Client: The target is a DUF1905 domain-containing protein: MVTFSTTLLQLGNNVGIEVPEDIVLGFGVGKRVPVIVTIAGYSYPSTTAVMGGKFLLPLAKEHREASGVSGGETHEVTLTHDTSSRETPVPDDLAEALGTAGVREVFDGLAPSKRKEHVWQVESAKAEATRERRIAKIVDSLG

The starting nanobody, numbered sequentially along its chain, is: EVQLVESGGGLVQAGGSLRLSCVASGISLEDKSLAWYRQPPGNERDWVATILEDLIVYADSVKGRFTVSRDNAKNTLYLQMNSLEPEDTATYYCWDQDHDIWGQGTLVTVSS

Backbone model:
Amino acid sequence: MVTFSTTLLQLGNNVGIEVPEDIVLGFGVGKRVPVIVTIAGYSYPSTTAVMGGKFLLPLAKEHREASGVSGGETHEVTLTHDTSSRETPVPDDLAEALGTAGVREVFDGLAPSKRKEHVWQVESAKAEATRERRIAKIVDSLG
Amino acid sequence: EVQLVESGGGLVQAGGSLRLSCVASGISLEDKSLAWYRQPPGNERDWVATILEDLIVYADSVKGRFTVSRDNAKNTLYLQMNSLEPEDTATYYCWDQDHDIWGQGTLVTVSS
């Protein structure tokens, strides 16, 4: 975990946390670092992003309201590398199909972005037949 | 398959406007870190703007002239370009940082 002090960036109606490059790269996992952000005793998950040569974390209104912070204020921010897989909940029917085909461990070993893409394809299906077809396609791709 | 496809480029006179689209298939653009980059002829690819959630950051050279937006229902990222200058001539690319996927680009030519 890493703690640093920063002034929250007010960007119109939105707020961002700038993270120094040496802190982002110091996690050793590249420029998109999944983290648990702690500020003013409040914690939320996020992922760093490169924005114009800077590394930023969004601080959404719900988190500002919960923590009581505002843009333009200076706060201590603590970042903990988030290695959990909870950021990509797997729908019950996809989980059942992955388990039945014996590929759940293969799925869990995919990069987080790949897992999120698969879950999105399943959840974005409007018809049940389409959803089932997409689940089958995912399972086949992993067999 | 997973792909990003840019469109809306073309020839426009200085002072004019264009709206570029980047349509995704096979991935969701929702909650992604998405960016526009441009490559002027004979030069390296330059950053234009990035959007993550409701946070949008622009390069100084386009600030106030360009606007990024995202339509999650259409799975589309937009770049509205106003007050175009000849220096804006470039091939424009969209980029999904989360998946490290680029589009093929769309050419914008601004005549003086």

Consultant: Every structure and outcome we discuss is computed, and none rests on a measurement.

Client: The first variant changes glycine 26 to threonine and serine 33 to valine in the binder's CDR1. Gly26 has no stable target contact, while Ser33 grazes the target's Arg32 and Ala49. Is it predicted to bind more strongly?

Consultant: Yes, it appears to, and it becomes the reference, the design we build on and compare against. Val33 packs against target Arg32 and Ala49, and Thr26 brushes target Gln121. Elsewhere, binder Asp31 gains a salt bridge to target Lys116, though binder Trp47 and Gln97 lose some packing. Valine's methyl groups probably cover that surface better than a hydroxyl does, but this variant alone cannot separate the mutations.

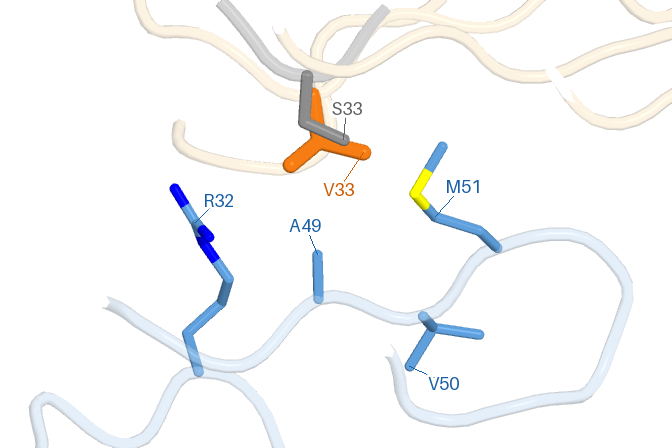
Serine 33 to valine, with the old side chain gray, the new one orange, and target Arg32, Ala49, Val50 and Met51 blue. Here and below, any dashes link polar atoms that lie close in one sampled model; the discussion ignores those that don't recur across predictions.

Client: Asp98 in CDR3 forms a salt bridge with target Arg32. Is aspartate 98 to tyrosine a neutral change?

Consultant: No, it is predicted to be detrimental. Tyr98 rests against target Ser113, but the bridge to Arg32 goes, as does the one between binder Asp31 and target Lys116. An uncharged ring apparently cannot make up for the lost charge pairing.

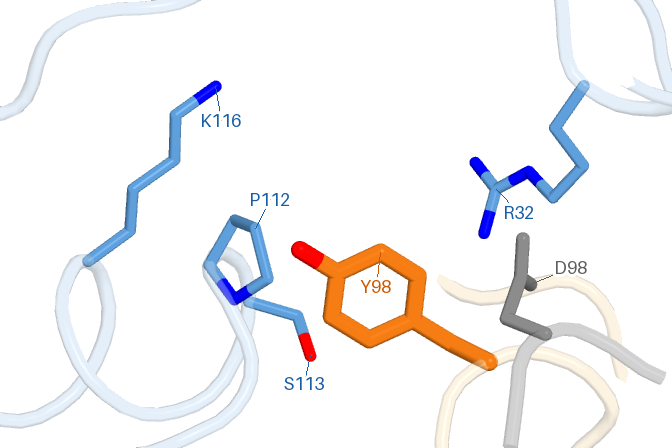
Aspartate 98 to tyrosine, with target Arg32, Pro112, Ser113 and Lys116.

Client: Binder Ile27 contacts target Glu117, and Leu55 in CDR2 sits among target Leu11, Asn14, Gly16, Met51, Leu56 and Pro58. Would isoleucine 27 to leucine with leucine 55 to histidine hurt the binder's grip?

Consultant: Yes, predicted binding weakens greatly. No reliable pose emerges, so there are no new contacts to read. A polar ring plausibly suits that largely hydrophobic patch poorly, although both mutations could contribute.

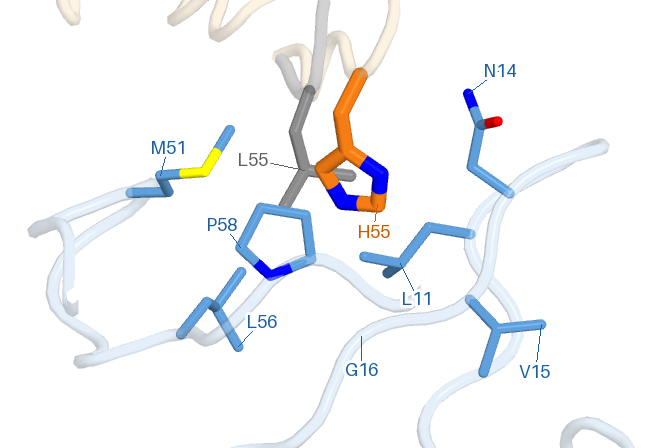
Leucine 55 to histidine, with target residues including Leu11, Asn14, Met51 and Leu56.

Client: Another variant pairs threonine 26 to glutamine with leucine 55 to serine. Binder Thr26 only brushes target Gln121, while Leu55 fills that patch. Would dropping it mean missing a better binder?

Consultant: No, drop it; computed binding declines steeply. The binder cannot be placed with confidence here either. I suspect serine is too small and polar to replace leucine, though its effect is not isolated.

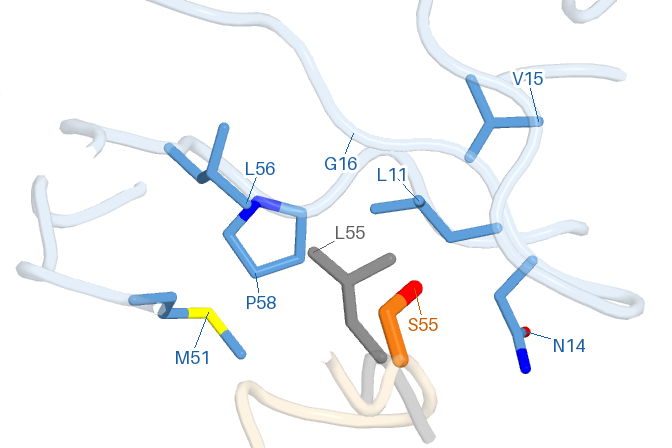
Leucine 55 to serine, laid onto the reference pose near target Leu11, Asn14, Met51, Leu56 and Pro58.

Client: Take serine 28 to tyrosine with leucine 55 to valine. Binder Ser28 lies against target Trp120, and Leu55 is in the same patch. Is the pair expected to enhance or reduce affinity?

Consultant: It is expected to reduce it sharply. Tyr28 meets target Lys116, Glu117 and Trp120. Val55 keeps target Asn14, Met51 and Pro58 but loses Leu11, Gly16 and Leu56. Valine is hydrophobic but shorter, so reach probably matters too. Each Leu55 replacement comes with another mutation, yet losing leucine is what these large setbacks share.

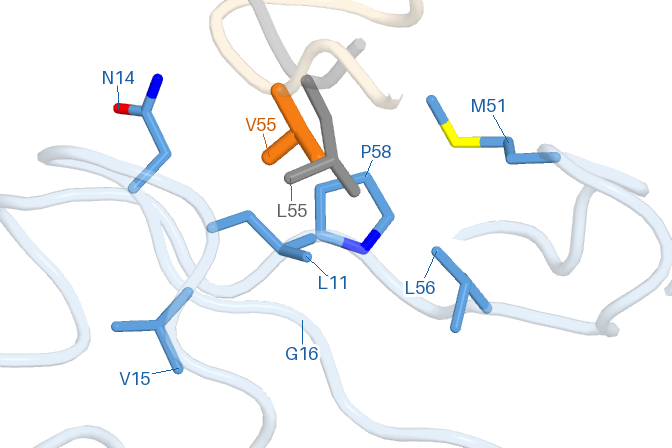
Leucine 55 to valine, with target residues including Leu11, Gly16, Met51 and Leu56.

Client: Report the expected outcome of isoleucine 27 to leucine with serine 28 to alanine. The original residues touch target Glu117 and Trp120, respectively.

Consultant: Likely comparable to the reference, which stays. Neither new residue keeps a stable contact, and binder Asp31 loses its bridge to target Lys116, so these interactions seem dispensable. Tolerance of Leu27 here also points to His55 as the earlier problem.

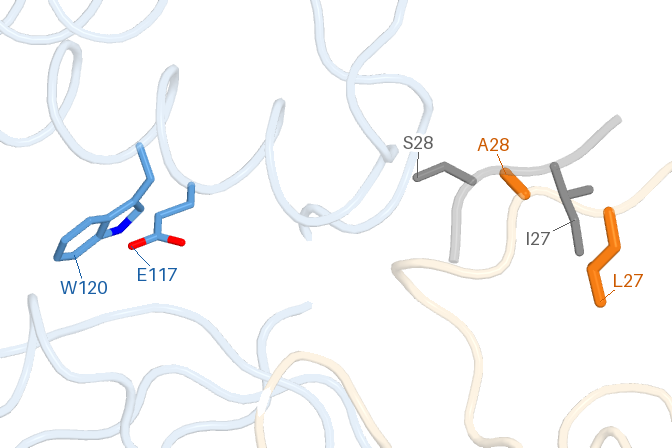
Isoleucine 27 to leucine and serine 28 to alanine, with target Glu117 and Trp120.

Client: Ile56 in CDR2 just skims target Leu11 and Met51. Is the isoleucine 56 to alanine variant predicted to bind more strongly?

Consultant: Yes, it appears stronger and becomes the reference. Ala56 still grazes Leu11, and binder Val33 loses its packing against target Ala49. The contacts do not explain the gain; perhaps a smaller side chain lets the loop settle more easily.

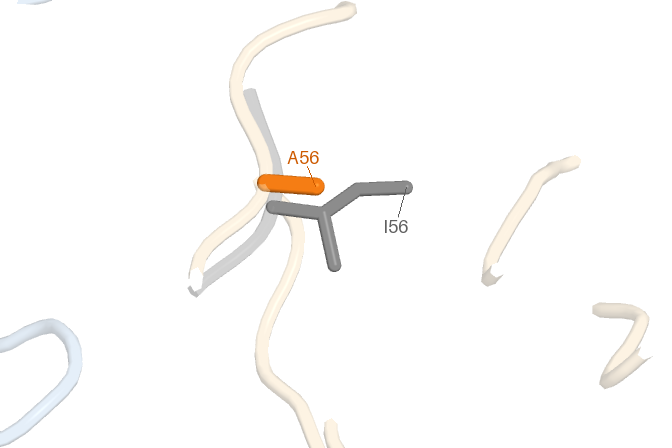
Isoleucine 56 to alanine, with no target residue close enough to be drawn.

Client: Leu52, also in CDR2, rests against target Met51 and Pro58. Is leucine 52 to histidine neutral for binding?

Consultant: No, the prediction is detrimental. His52 keeps both partners, adds target Ala49 and hydrogen bonds to the backbone of target Thr47. Binder Lys32 even gains a salt bridge to target Glu117. The cost of taking a polar ring out of water may outweigh these additions.

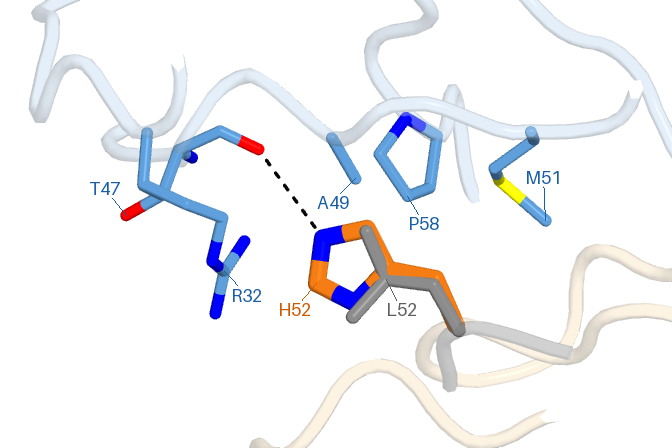
Leucine 52 to histidine, with target Arg32, Thr47, Ala49, Met51 and Pro58.

Client: Binder Ile51 lightly touches target Met51, as Ala56 does target Leu11. Would isoleucine 51 to proline with alanine 56 to glycine loosen the binder's hold?

Consultant: Yes, modelled binding is far weaker, with no trustworthy pose. Proline restricts the backbone and removes an amide hydrogen, while glycine adds flexibility. Either might disturb the shape that presents binder Leu52 and Leu55.

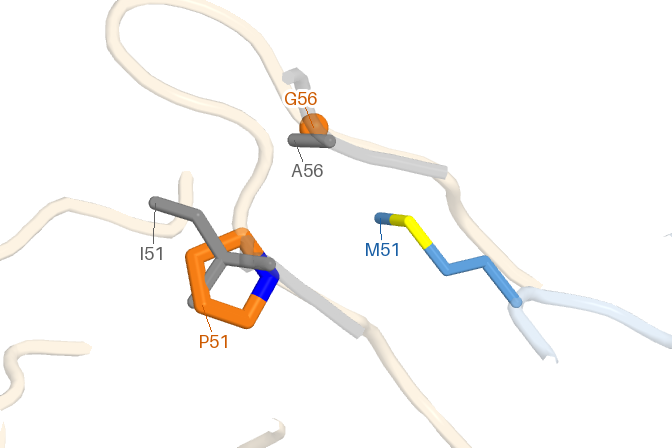
Isoleucine 51 to proline and alanine 56 to glycine, laid onto the reference pose beside target Met51.

Client: Binder Thr26 now hydrogen bonds through its backbone to target Gln121. I'm tempted to skip threonine 26 to glycine. Would I miss a better binder?

Consultant: No, predicted binding is about the same, and the reference keeps Thr26. Glycine makes the same bond, which needs no side chain. This reversal suggests that Val33 accounts for the first variant's gain.

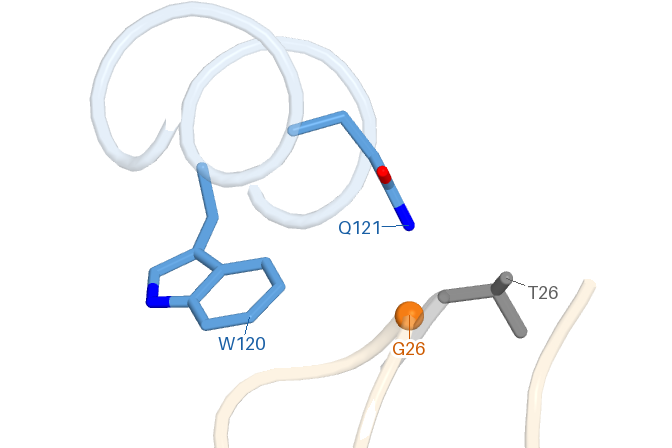
Threonine 26 to glycine, with target Trp120 and Gln121.

Client: Val57 in CDR2 leans on target Met51. Is valine 57 to isoleucine expected to raise or lower affinity?

Consultant: It is expected to lower it. Ile57 keeps Met51 and reaches target Leu11 and Gly52, while binder Lys32 pairs with target Glu117. Those additions do not explain the decline, but the extra carbon may crowd a snug site.

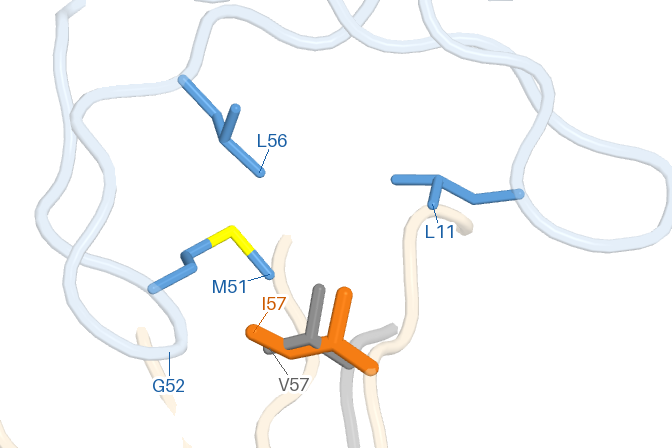
Valine 57 to isoleucine, with target Leu11, Met51, Gly52 and Leu56.

Client: What is the expected outcome of threonine 26 to histidine with isoleucine 27 to histidine? Thr26 has its backbone bond to target Gln121, and Ile27 now only skims target Trp120.

Consultant: Likely on a par with the reference, so neither is kept. The backbone bond goes, and both histidines make glancing contact with target Glu117, Trp120 and Gln121. This stretch of CDR1 seems peripheral.

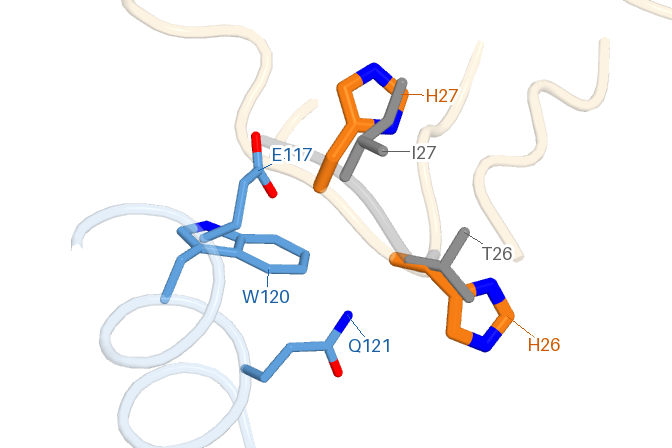
Threonine 26 to histidine and isoleucine 27 to histidine, with target Glu117, Trp120 and Gln121.

Client: Back to binder Val57, against target Met51. Is valine 57 to phenylalanine predicted to strengthen binding?

Consultant: No, it appears to bind much more weakly. Phe57 contacts target Leu11, Asn14 and Met51, and the pose shifts. Some packing is gained elsewhere, but binder Leu52 leaves target Met51, binder Ser28 leaves target Trp120, and binder Asp31 loses its backbone hydrogen bond to target Arg32. Together with isoleucine, this suggests little room for anything larger than valine.

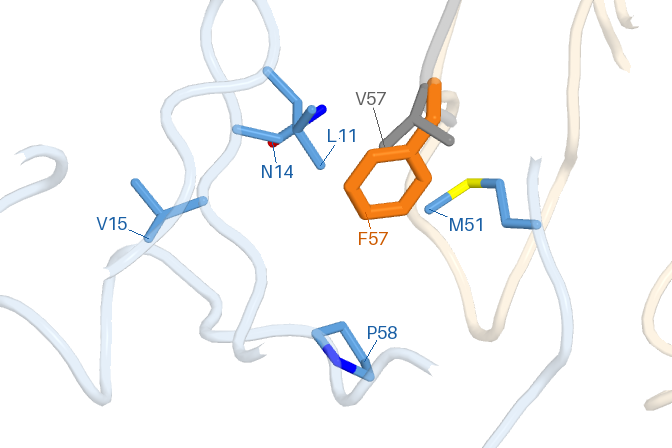
Valine 57 to phenylalanine, with the old binder laid onto the new pose near target Leu11, Asn14, Val15, Met51 and Pro58.

Client: In the reference, Lys32 in CDR1 has no lasting target contact, and His99 in CDR3 hydrogen bonds to target Glu117. Is lysine 32 to leucine with histidine 99 to asparagine neutral?

Consultant: No, it is predicted to be beneficial, and this variant becomes the reference. Binder Leu32 grazes target Arg32, while Asn99 has no stable partner. Binder Asp31 gains packing against target Ser113, and binder Ser28 and Asn75 come away from target Trp120. Removing a positive charge near Arg32 may help, but neither mutation can be credited alone.

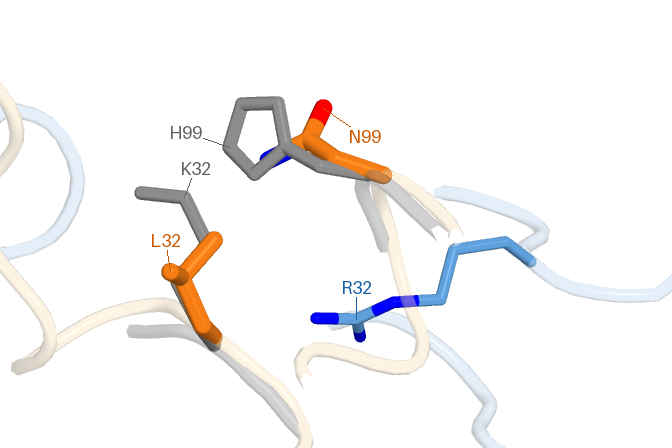
Lysine 32 to leucine and histidine 99 to asparagine, with the old binder laid onto the new pose beside target Arg32.

Client: Binder Leu52 covers target Met51 and Pro58, and the backbone of binder Asp54 hydrogen bonds to target Asn14. Would leucine 52 to serine with aspartate 54 to serine hurt the grip?

Consultant: Yes, it is predicted to weaken severely. Ser54 keeps the backbone bond and adds another hydrogen bond to Asn14. Ser52 retains Met51 but loses Pro58, and binder Leu55 loses target Val15. Reduced hydrophobic packing is the likelier cause, in line with the His52 result, though Ser54 may contribute.

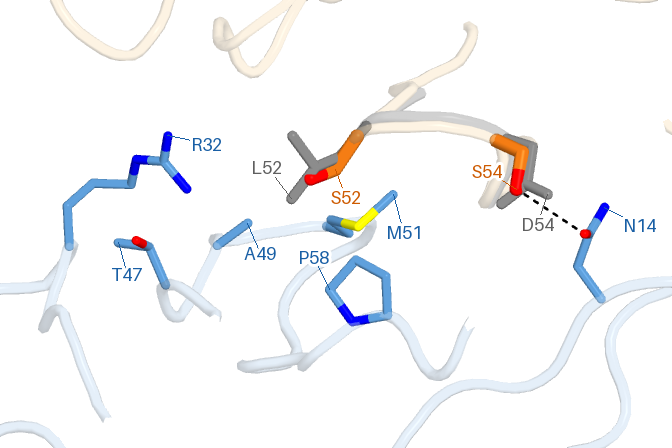
Leucine 52 to serine and aspartate 54 to serine, with target residues including Asn14, Met51 and Pro58.

Client: Binder Ser28 now just brushes target Ala111. Would leaving serine 28 to threonine off the panel cost me a better binder?

Consultant: No, computed binding is about the same, so Ser28 stays. Thr28 makes no persistent contact, and its added methyl group probably has nothing to rest against.

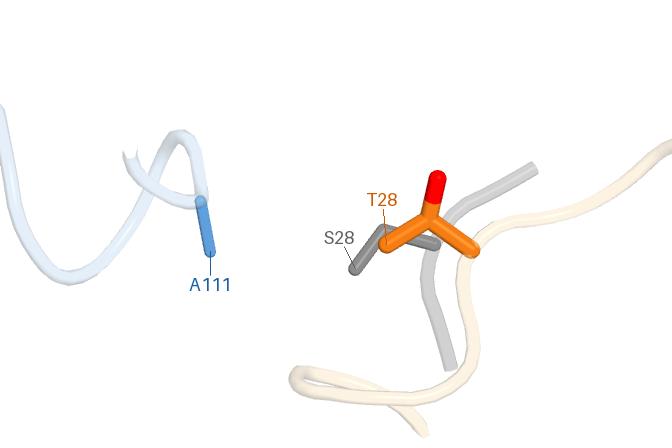
Serine 28 to threonine, with target Ala111.

Client: Which design comes out best overall?

Consultant: The one carrying glycine 26 to threonine, lysine 32 to leucine, serine 33 to valine, isoleucine 56 to alanine and histidine 99 to asparagine. Its interface is confidently modelled, and it is predicted to bind far better than the start.

Its sequence is: EVQLVESGGGLVQAGGSLRLSCVASTISLEDLVLAWYRQPPGNERDWVATILEDLAVYADSVKGRFTVSRDNAKNTLYLQMNSLEPEDTATYYCWDQDNDIWGQGTLVTVSS

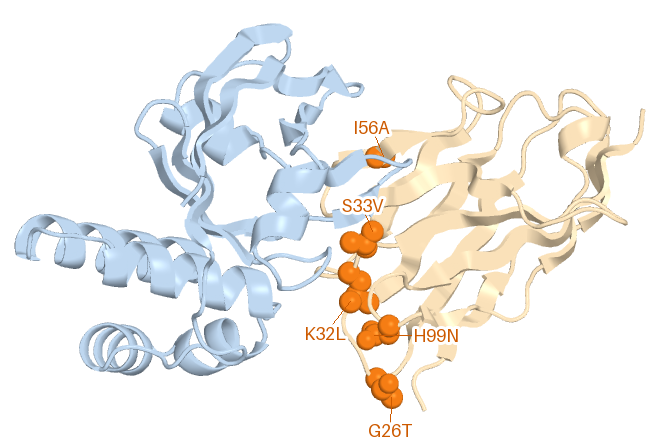
The whole final complex, with the target pale blue, the binder pale orange and side chains that differ from the start as orange spheres.

Client: What does this target want from a binder?

Consultant: The predictions favor closely fitted aliphatic side chains in CDR2. Leucine at 55 spans the target's strand residues Leu11, Asn14, Val15, Gly16, Met51, Leu56 and Pro58. Leucine at 52 covers target Met51 and Pro58, and valine at 57 fits against that same methionine.

Polar contacts surround this core. Binder Asp98 supplies a negative charge for target Arg32, and hydrogen bonds join binder Asp31 to target Arg32 and Ser113, binder Asp54 to target Asn14, and binder Gln97 to the backbone of target Val50. Elsewhere in the binder, the predictions favor alanine over isoleucine at 56, probably valine at 33, and Leu32 together with Asn99, while positions 26 to 28 accept several substitutions.

They argue against polar or shorter residues at binder positions 52 and 55, extra bulk at 57, trading the charge at 98 for an aromatic ring, and combining proline at 51 with glycine at 56. Added contacts alone are a poor guide, since several variants gain them and are still predicted to bind more weakly.